Researcher: A leucine in one of the target's loops has several binder side chains gathered around it. The target is a DUF5994 family protein from Nocardioides: MVTRDPAARLALARTVGRADVHGAWWPRGRVLEREVVGLFLAWPPEEGLICRVDYWPPDWTDAPVAVAVPGRRGPLRLGHLSARHPHRVVLRLLDGQRRLLSLVPSTAPLAVGVRRLDAIRRPPPDPHAPRRMDR

The starting minibinder is: MSKKEKKEAEIERLIRKRIRQLERAVERFLEQGPREMSLEEFLDDVELQIRRFLAFIKRLRKEN

Modeller: That is target Leu94, which both binder helices touch. All structures and outcomes here are computed, not measured, so any effect on binding may be mistaken.

Researcher: The first round puts threonine in place of Ile15, which has no steady target contact, and proline in place of Glu41, which forms a salt bridge with target Arg77.

Modeller: The pair is predicted to stabilize the complex and becomes the parent sequence. Neither new residue holds a contact, though binder Arg18 gains some with target Glu46, Glu47 and Gly48. Proline may settle the start of helix 2, but the credit cannot be divided.

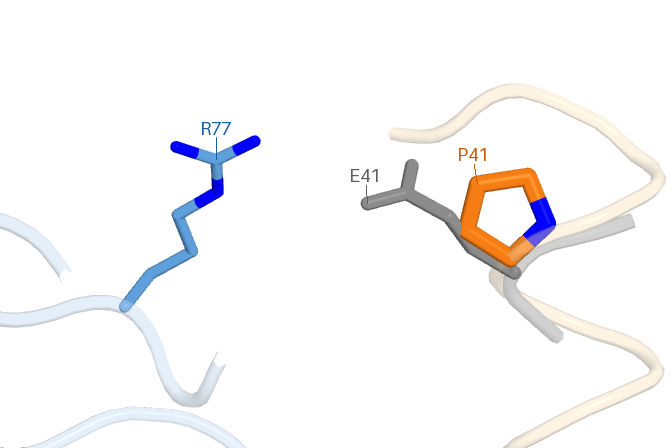
Proline in place of Glu41 near target Arg77, with the old side chain gray, the new one orange and the target blue. Each close-up shows one of several predicted models, with close polar atoms joined by dashes; the discussion ignores those that don't recur across predictions.

Researcher: What about asparagine in place of Gln21 and glutamine in place of Arg24? Both old helix 1 residues touch target Asp95, the arginine through a salt bridge.

Modeller: A large predicted loss, with no reliable binding arrangement. Removing the charge and shortening both side chains plausibly weakens the hold on Asp95.

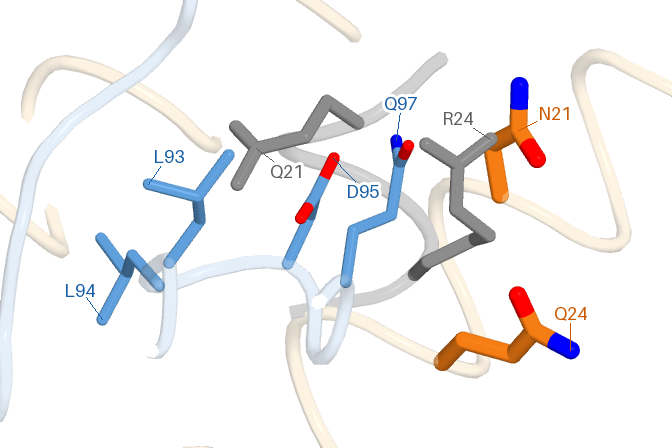
Asparagine in place of Gln21 and glutamine in place of Arg24, near target Leu94, Asp95 and Gln97.

Researcher: And glutamine in place of Arg28, with serine in place of Glu40? The arginine grazes target Asp95 and Gly96, the glutamate target Arg73.

Modeller: That ranks far lower, and the binder's placement becomes uncertain. Such light contacts do not explain the drop.

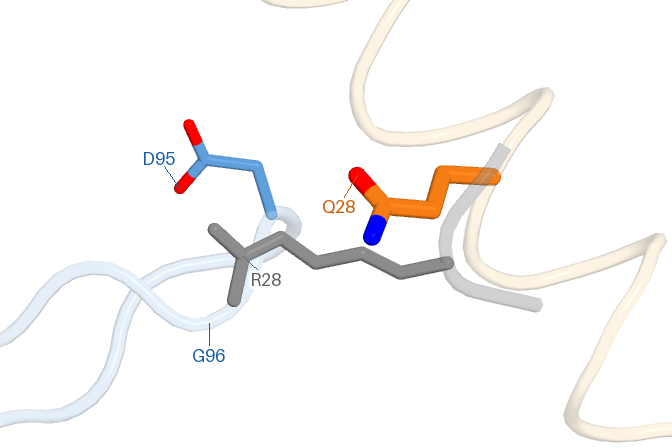
Glutamine in place of Arg28, overlaid on the parent's pose by target Asp95 and Gly96.

Researcher: Suppose asparagine in place of Gln21, beside target Asp95, comes with methionine in place of Arg59, which brushes target Pro45.

Modeller: It underperforms badly in silico, again without a dependable pose. Asn21 is common to two large losses, so it may be too short here, though it never appears alone.

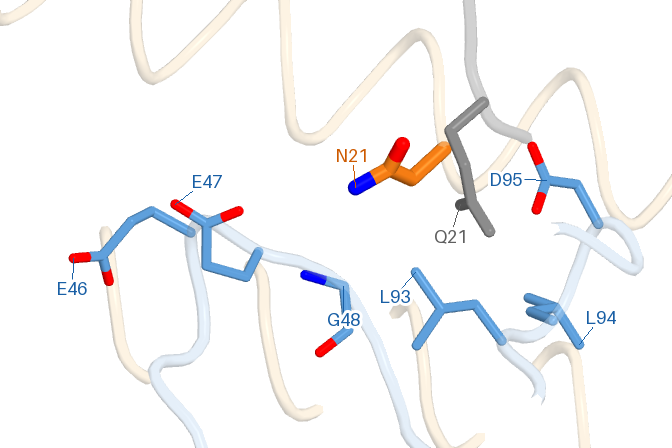
Asparagine in place of Gln21, overlaid on the parent's pose near target Glu46 and Asp95.

Researcher: Take tyrosine in place of Arg28, at the edge of target Asp95 and Gly96, and aspartate in place of Gln49. That helix 2 glutamine touches target Leu49 and Leu94 and hydrogen-bonds to the Leu49 backbone.

Modeller: This is superior by the score, and both substitutions enter the parent sequence. Tyr28 lies against Asp95 and Gly96 and hydrogen-bonds to target Arg92, while Asp49 keeps both leucine contacts. A flat ring probably suits the surface that glycine leaves open, but either change could be responsible.

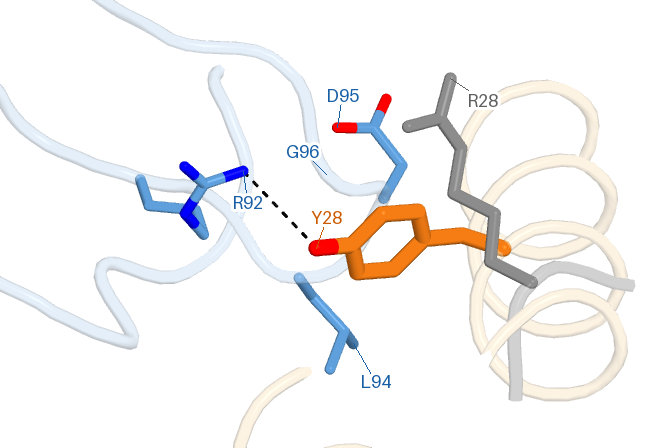
Tyrosine in place of Arg28, with target Arg92, Asp95 and Gly96.

Researcher: How does alanine in place of Glu31 fare? The glutamate has no lasting target contact.

Modeller: The ranking holds level, and the parent sequence stays. Alanine makes no contact either, so this helix 1 position seems peripheral.

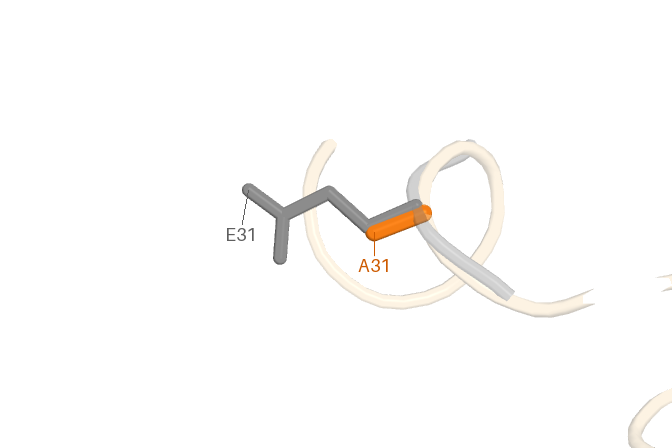
Alanine in place of Glu31, with no target residue close enough to draw.

Researcher: Next is tyrosine in place of Ala25, which sits against target Leu94 and Asp95, and lysine in place of Phe56, which rests on target Pro45 and Glu46.

Modeller: They are predicted to destabilize the complex severely. Both keep those neighbours, and Lys56 even adds a salt bridge to Glu46. Tyrosine may crowd a tight spot, or lysine may cover the proline poorly.

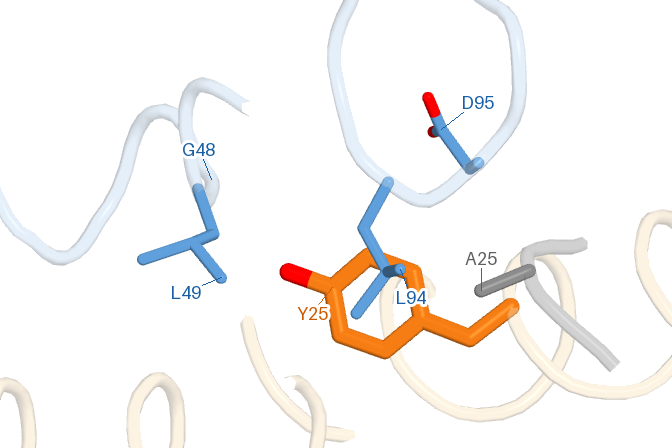
Tyrosine in place of Ala25, near target Leu49, Leu94 and Asp95.

Researcher: What of leucine in place of Phe56, on that same Pro45 and Glu46 patch, with aspartate in place of the contact-free terminal Asn64?

Modeller: No real predicted change, so neither is kept. Leu56 covers both target residues and Asp64 touches nothing, suggesting that position 56 needs no aromatic ring.

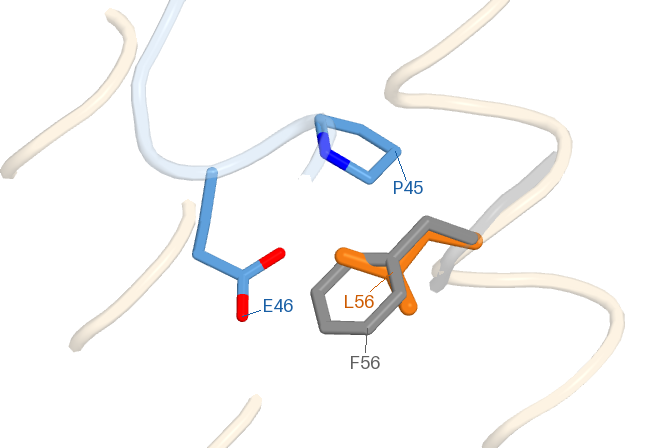
Leucine in place of Phe56, with target Pro45 and Glu46.

Researcher: Consider lysine in place of Arg18, in helix 1. The arginine now only skims target Pro45, Glu46, Gly48 and Leu49.

Modeller: Lysine outperforms it in silico and joins the parent sequence. It hydrogen-bonds to the Pro45 backbone, while binder Gln21, Arg51 and Arg52 gain bonds to the backbones of target Glu46, Gly71 and Phe40, respectively. Some other contacts go, but the compact amine may fit better than arginine's broad tip.

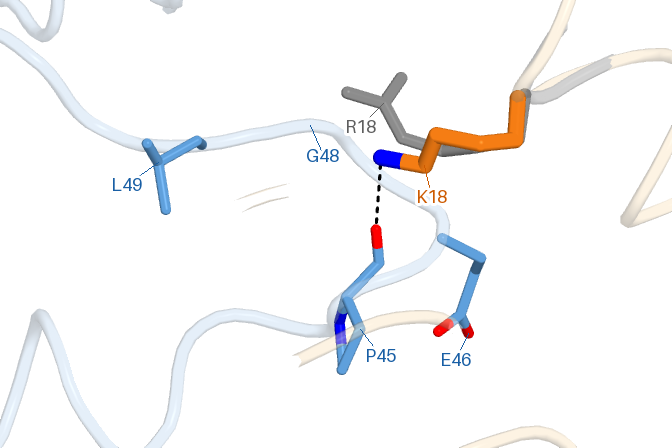
Lysine in place of Arg18, near target Pro45, Glu46, Gly48 and Leu49.

Researcher: Then tyrosine in place of Asp45, with isoleucine in place of Phe56? The aspartate touches target Leu49 and Cys51 and pairs with target Arg72; the phenylalanine covers target Pro45 and Glu46.

Modeller: A predicted loss. Tyr45 spreads to target Leu94 and hydrogen-bonds to Cys51 and Arg72, but gives up its salt bridge, and Ile56 loses Glu46. Either sacrifice could outweigh the added contacts.

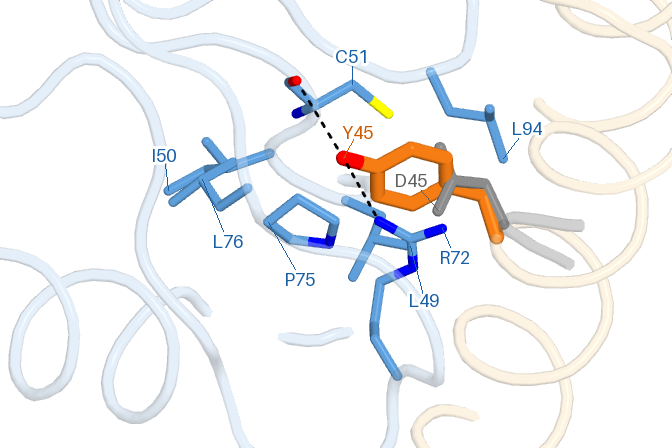
Tyrosine in place of Asp45, with target Leu49, Cys51, Arg72 and Leu94.

Researcher: What happens with histidine in place of Phe42, which leans on target Leu94, and valine in place of Phe53, which just reaches target Pro45 and Glu46?

Modeller: The design is far inferior by the score, and no convincing pose emerges. Losing two large hydrophobic groups from helix 2 could disturb both the Leu94 contact and the binder's own core.

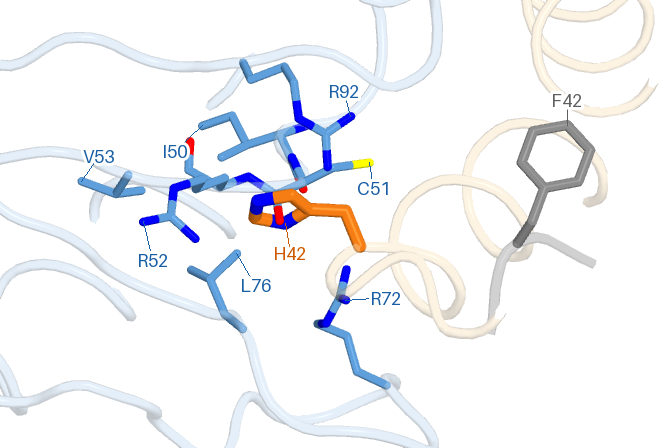
Histidine in place of Phe42, overlaid on the parent's pose near target Cys51, Arg72 and Arg92.

Researcher: Try methionine in place of Gln21, which bonds to the target Glu46 backbone, and methionine in place of Phe56, over target Pro45 and Glu46.

Modeller: It ranks about the same and is not adopted. Met21 trades the hydrogen bond for packing against target Glu47 and Gly48, and Met56 keeps both contacts. Reach may matter more than polarity at 21.

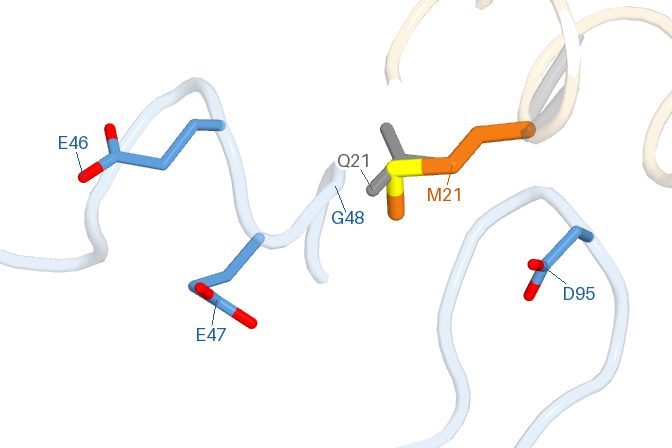
Methionine in place of Gln21, near target Glu46, Glu47 and Gly48.

Researcher: How about lysine in place of Pro34, a loop residue without steady target contact, and glutamine in place of Asp49, which touches target Leu49 and Leu94?

Modeller: The combination underperforms in silico. Lys34 contacts nothing, and Gln49 shifts from Leu94 to target Gly48. That shift, or a looser binder loop, may be the cost.

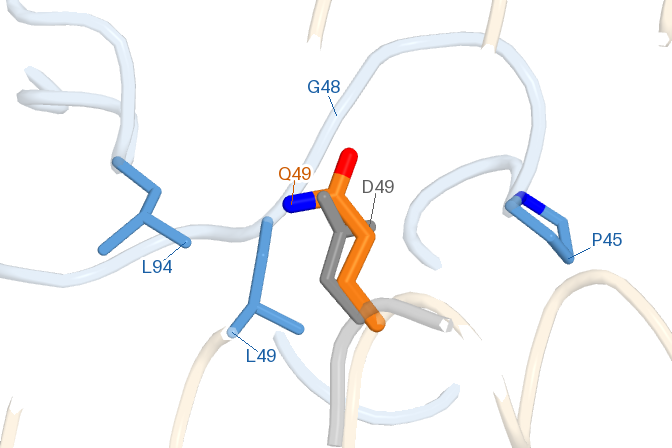
Glutamine in place of Asp49, with target Gly48, Leu49 and Leu94.

Researcher: And methionine in place of both Val46 and Glu47 in helix 2? They lightly touch target Leu94 and Arg73, respectively.

Modeller: The prediction is essentially unchanged, as is the parent sequence. Met46 settles against Leu94 and Met47 has no steady partner, so extra packing there apparently adds little.

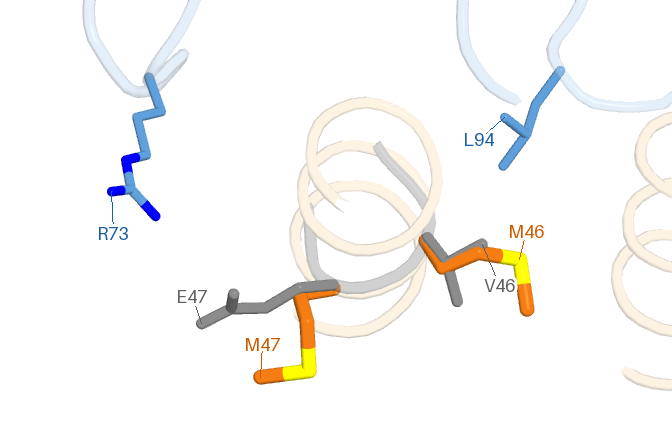
Methionine in place of Val46 and Glu47, near target Arg73 and Leu94.

Researcher: Now glutamate in place of Leu48, which nestles against target Phe40, Leu49 and Arg72, plus glutamine in place of Asp49, beside the two target leucines.

Modeller: That ranks much lower. Glu48 retains only Leu49, and Gln49 again leaves Leu94. The drop exceeds that of the earlier Gln49 round, suggesting that this largely hydrophobic patch resists a charge.

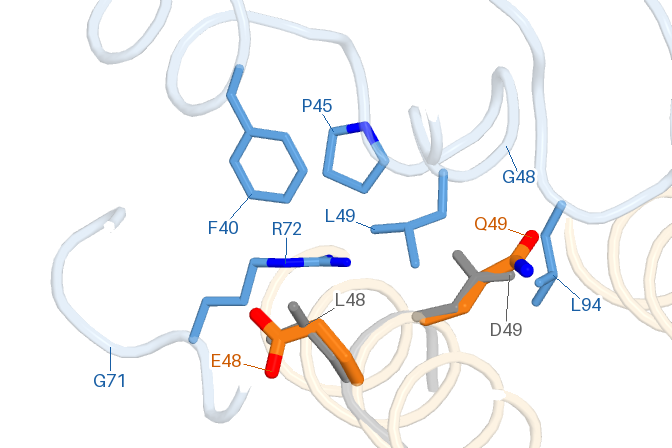
Glutamate in place of Leu48 and glutamine in place of Asp49, near target Phe40, Leu49 and Arg72.

Researcher: What about leucine in place of Ala25, against target Leu94 and Asp95, and glycine in place of Asp44, the salt-bridge partner of target Arg73?

Modeller: This is predicted to destabilize the complex. Leu25 finds no new partners, and Gly44 loses the bridge and may loosen helix 2. Both rounds that enlarge Ala25 lose ground, hinting at limited room.

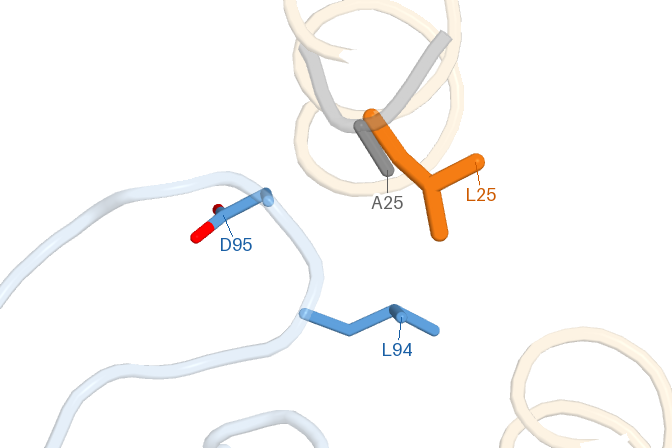
Leucine in place of Ala25, with target Leu94 and Asp95.

Researcher: Suppose tryptophan in place of Arg24, which pairs with target Asp95, and leucine in place of Phe42, on target Leu94.

Modeller: The result is inferior by the score. Trp24 touches Asp95 but cannot form a salt bridge, and Leu42 hardly reaches Leu94. Both probably weaken the grip on that loop.

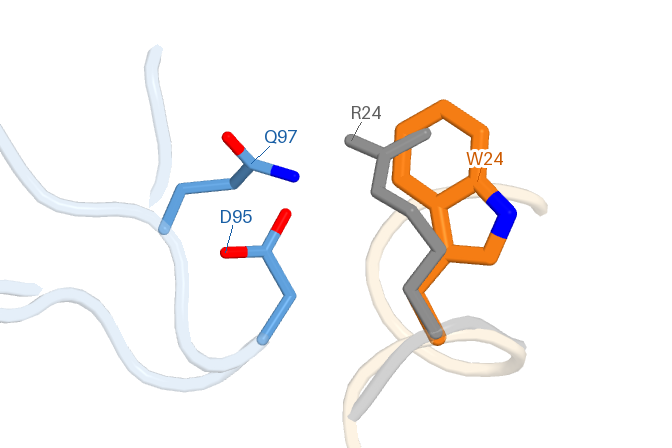
Tryptophan in place of Arg24, with target Asp95 and Gln97.

Researcher: Does isoleucine in place of Lys17, with phenylalanine in place of Tyr28, matter? The lysine pairs with target Glu47; the tyrosine covers target Arg92, Asp95 and Gly96.

Modeller: They tie with the parent sequence, which stays. Ile17 only grazes target Glu46, while Phe28 keeps the tyrosine's contacts. Both that salt bridge and the hydroxyl look dispensable.

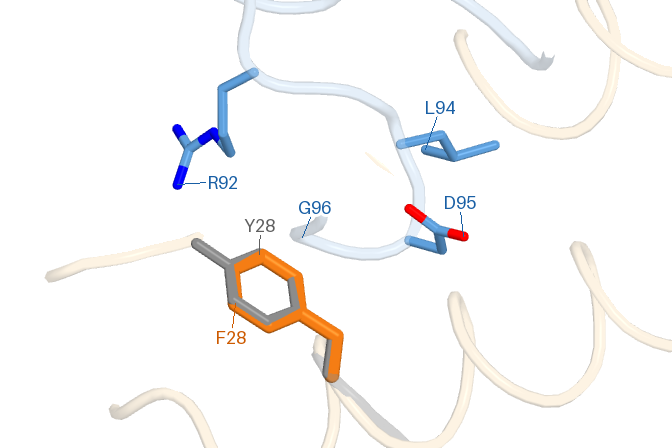
Phenylalanine in place of Tyr28, with target Arg92, Asp95 and Gly96.

Researcher: And lysine in place of Gln21, bonded to the target Glu46 backbone, with valine in place of Asp49, against target Leu49 and Leu94?

Modeller: A steep predicted loss. Lys21 keeps the bond, but binder Leu14, Lys17 and Lys18 lose their contacts with target Pro45 to Glu47, and Val49 misses Leu94. Another positive charge may unsettle helix 1, though valine could also be responsible.

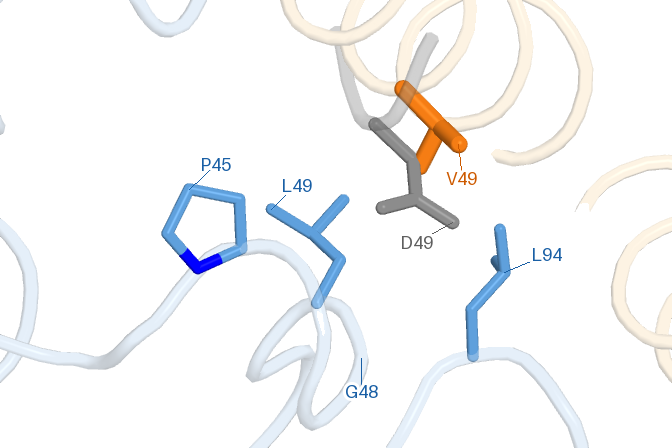
Valine in place of Asp49, with target Leu49 and Leu94.

Researcher: Which design is best overall?

Modeller: The one carrying Thr15, Lys18, Tyr28, Pro41 and Asp49, which ranks far higher than the start and has a confidently predicted interface: MSKKEKKEAEIERLTRKKIRQLERAVEYFLEQGPREMSLEPFLDDVELDIRRFLAFIKRLRKEN

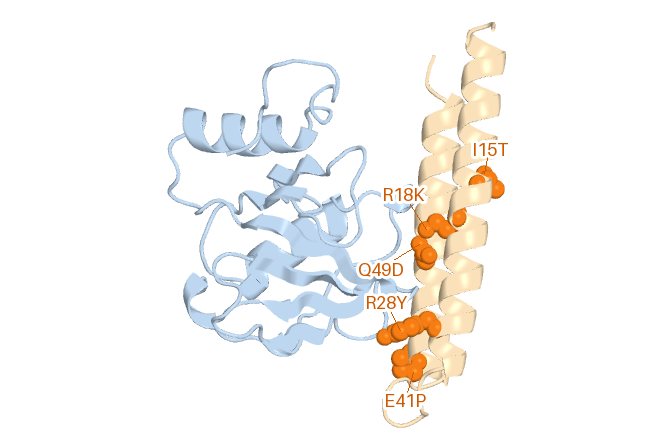
The final complex, with the target pale blue, the binder pale orange and the changed side chains as orange spheres.

Researcher: What does this target want from a binder?

Modeller: Around target Leu94, Asp95 and Gly96, the predictions favor arginine at binder position 24, a small residue at 25, an aromatic ring at 28, phenylalanine at 42 and aspartate at 49. Along target Pro45 to Gly48, they favor lysine at 18, glutamine or methionine at 21, and phenylalanine, leucine or methionine at 56. Leu48 covers target Phe40 and Leu49, Asp44 and Asp45 meet target Arg73 and Arg72, and Arg51 and Arg52 bond to the target's backbone.

They disfavor asparagine or lysine at 21, bulk at 25, charge at 48 or 56, and glutamine or valine at 49. Those cautions rest on paired substitutions, so each is tentative.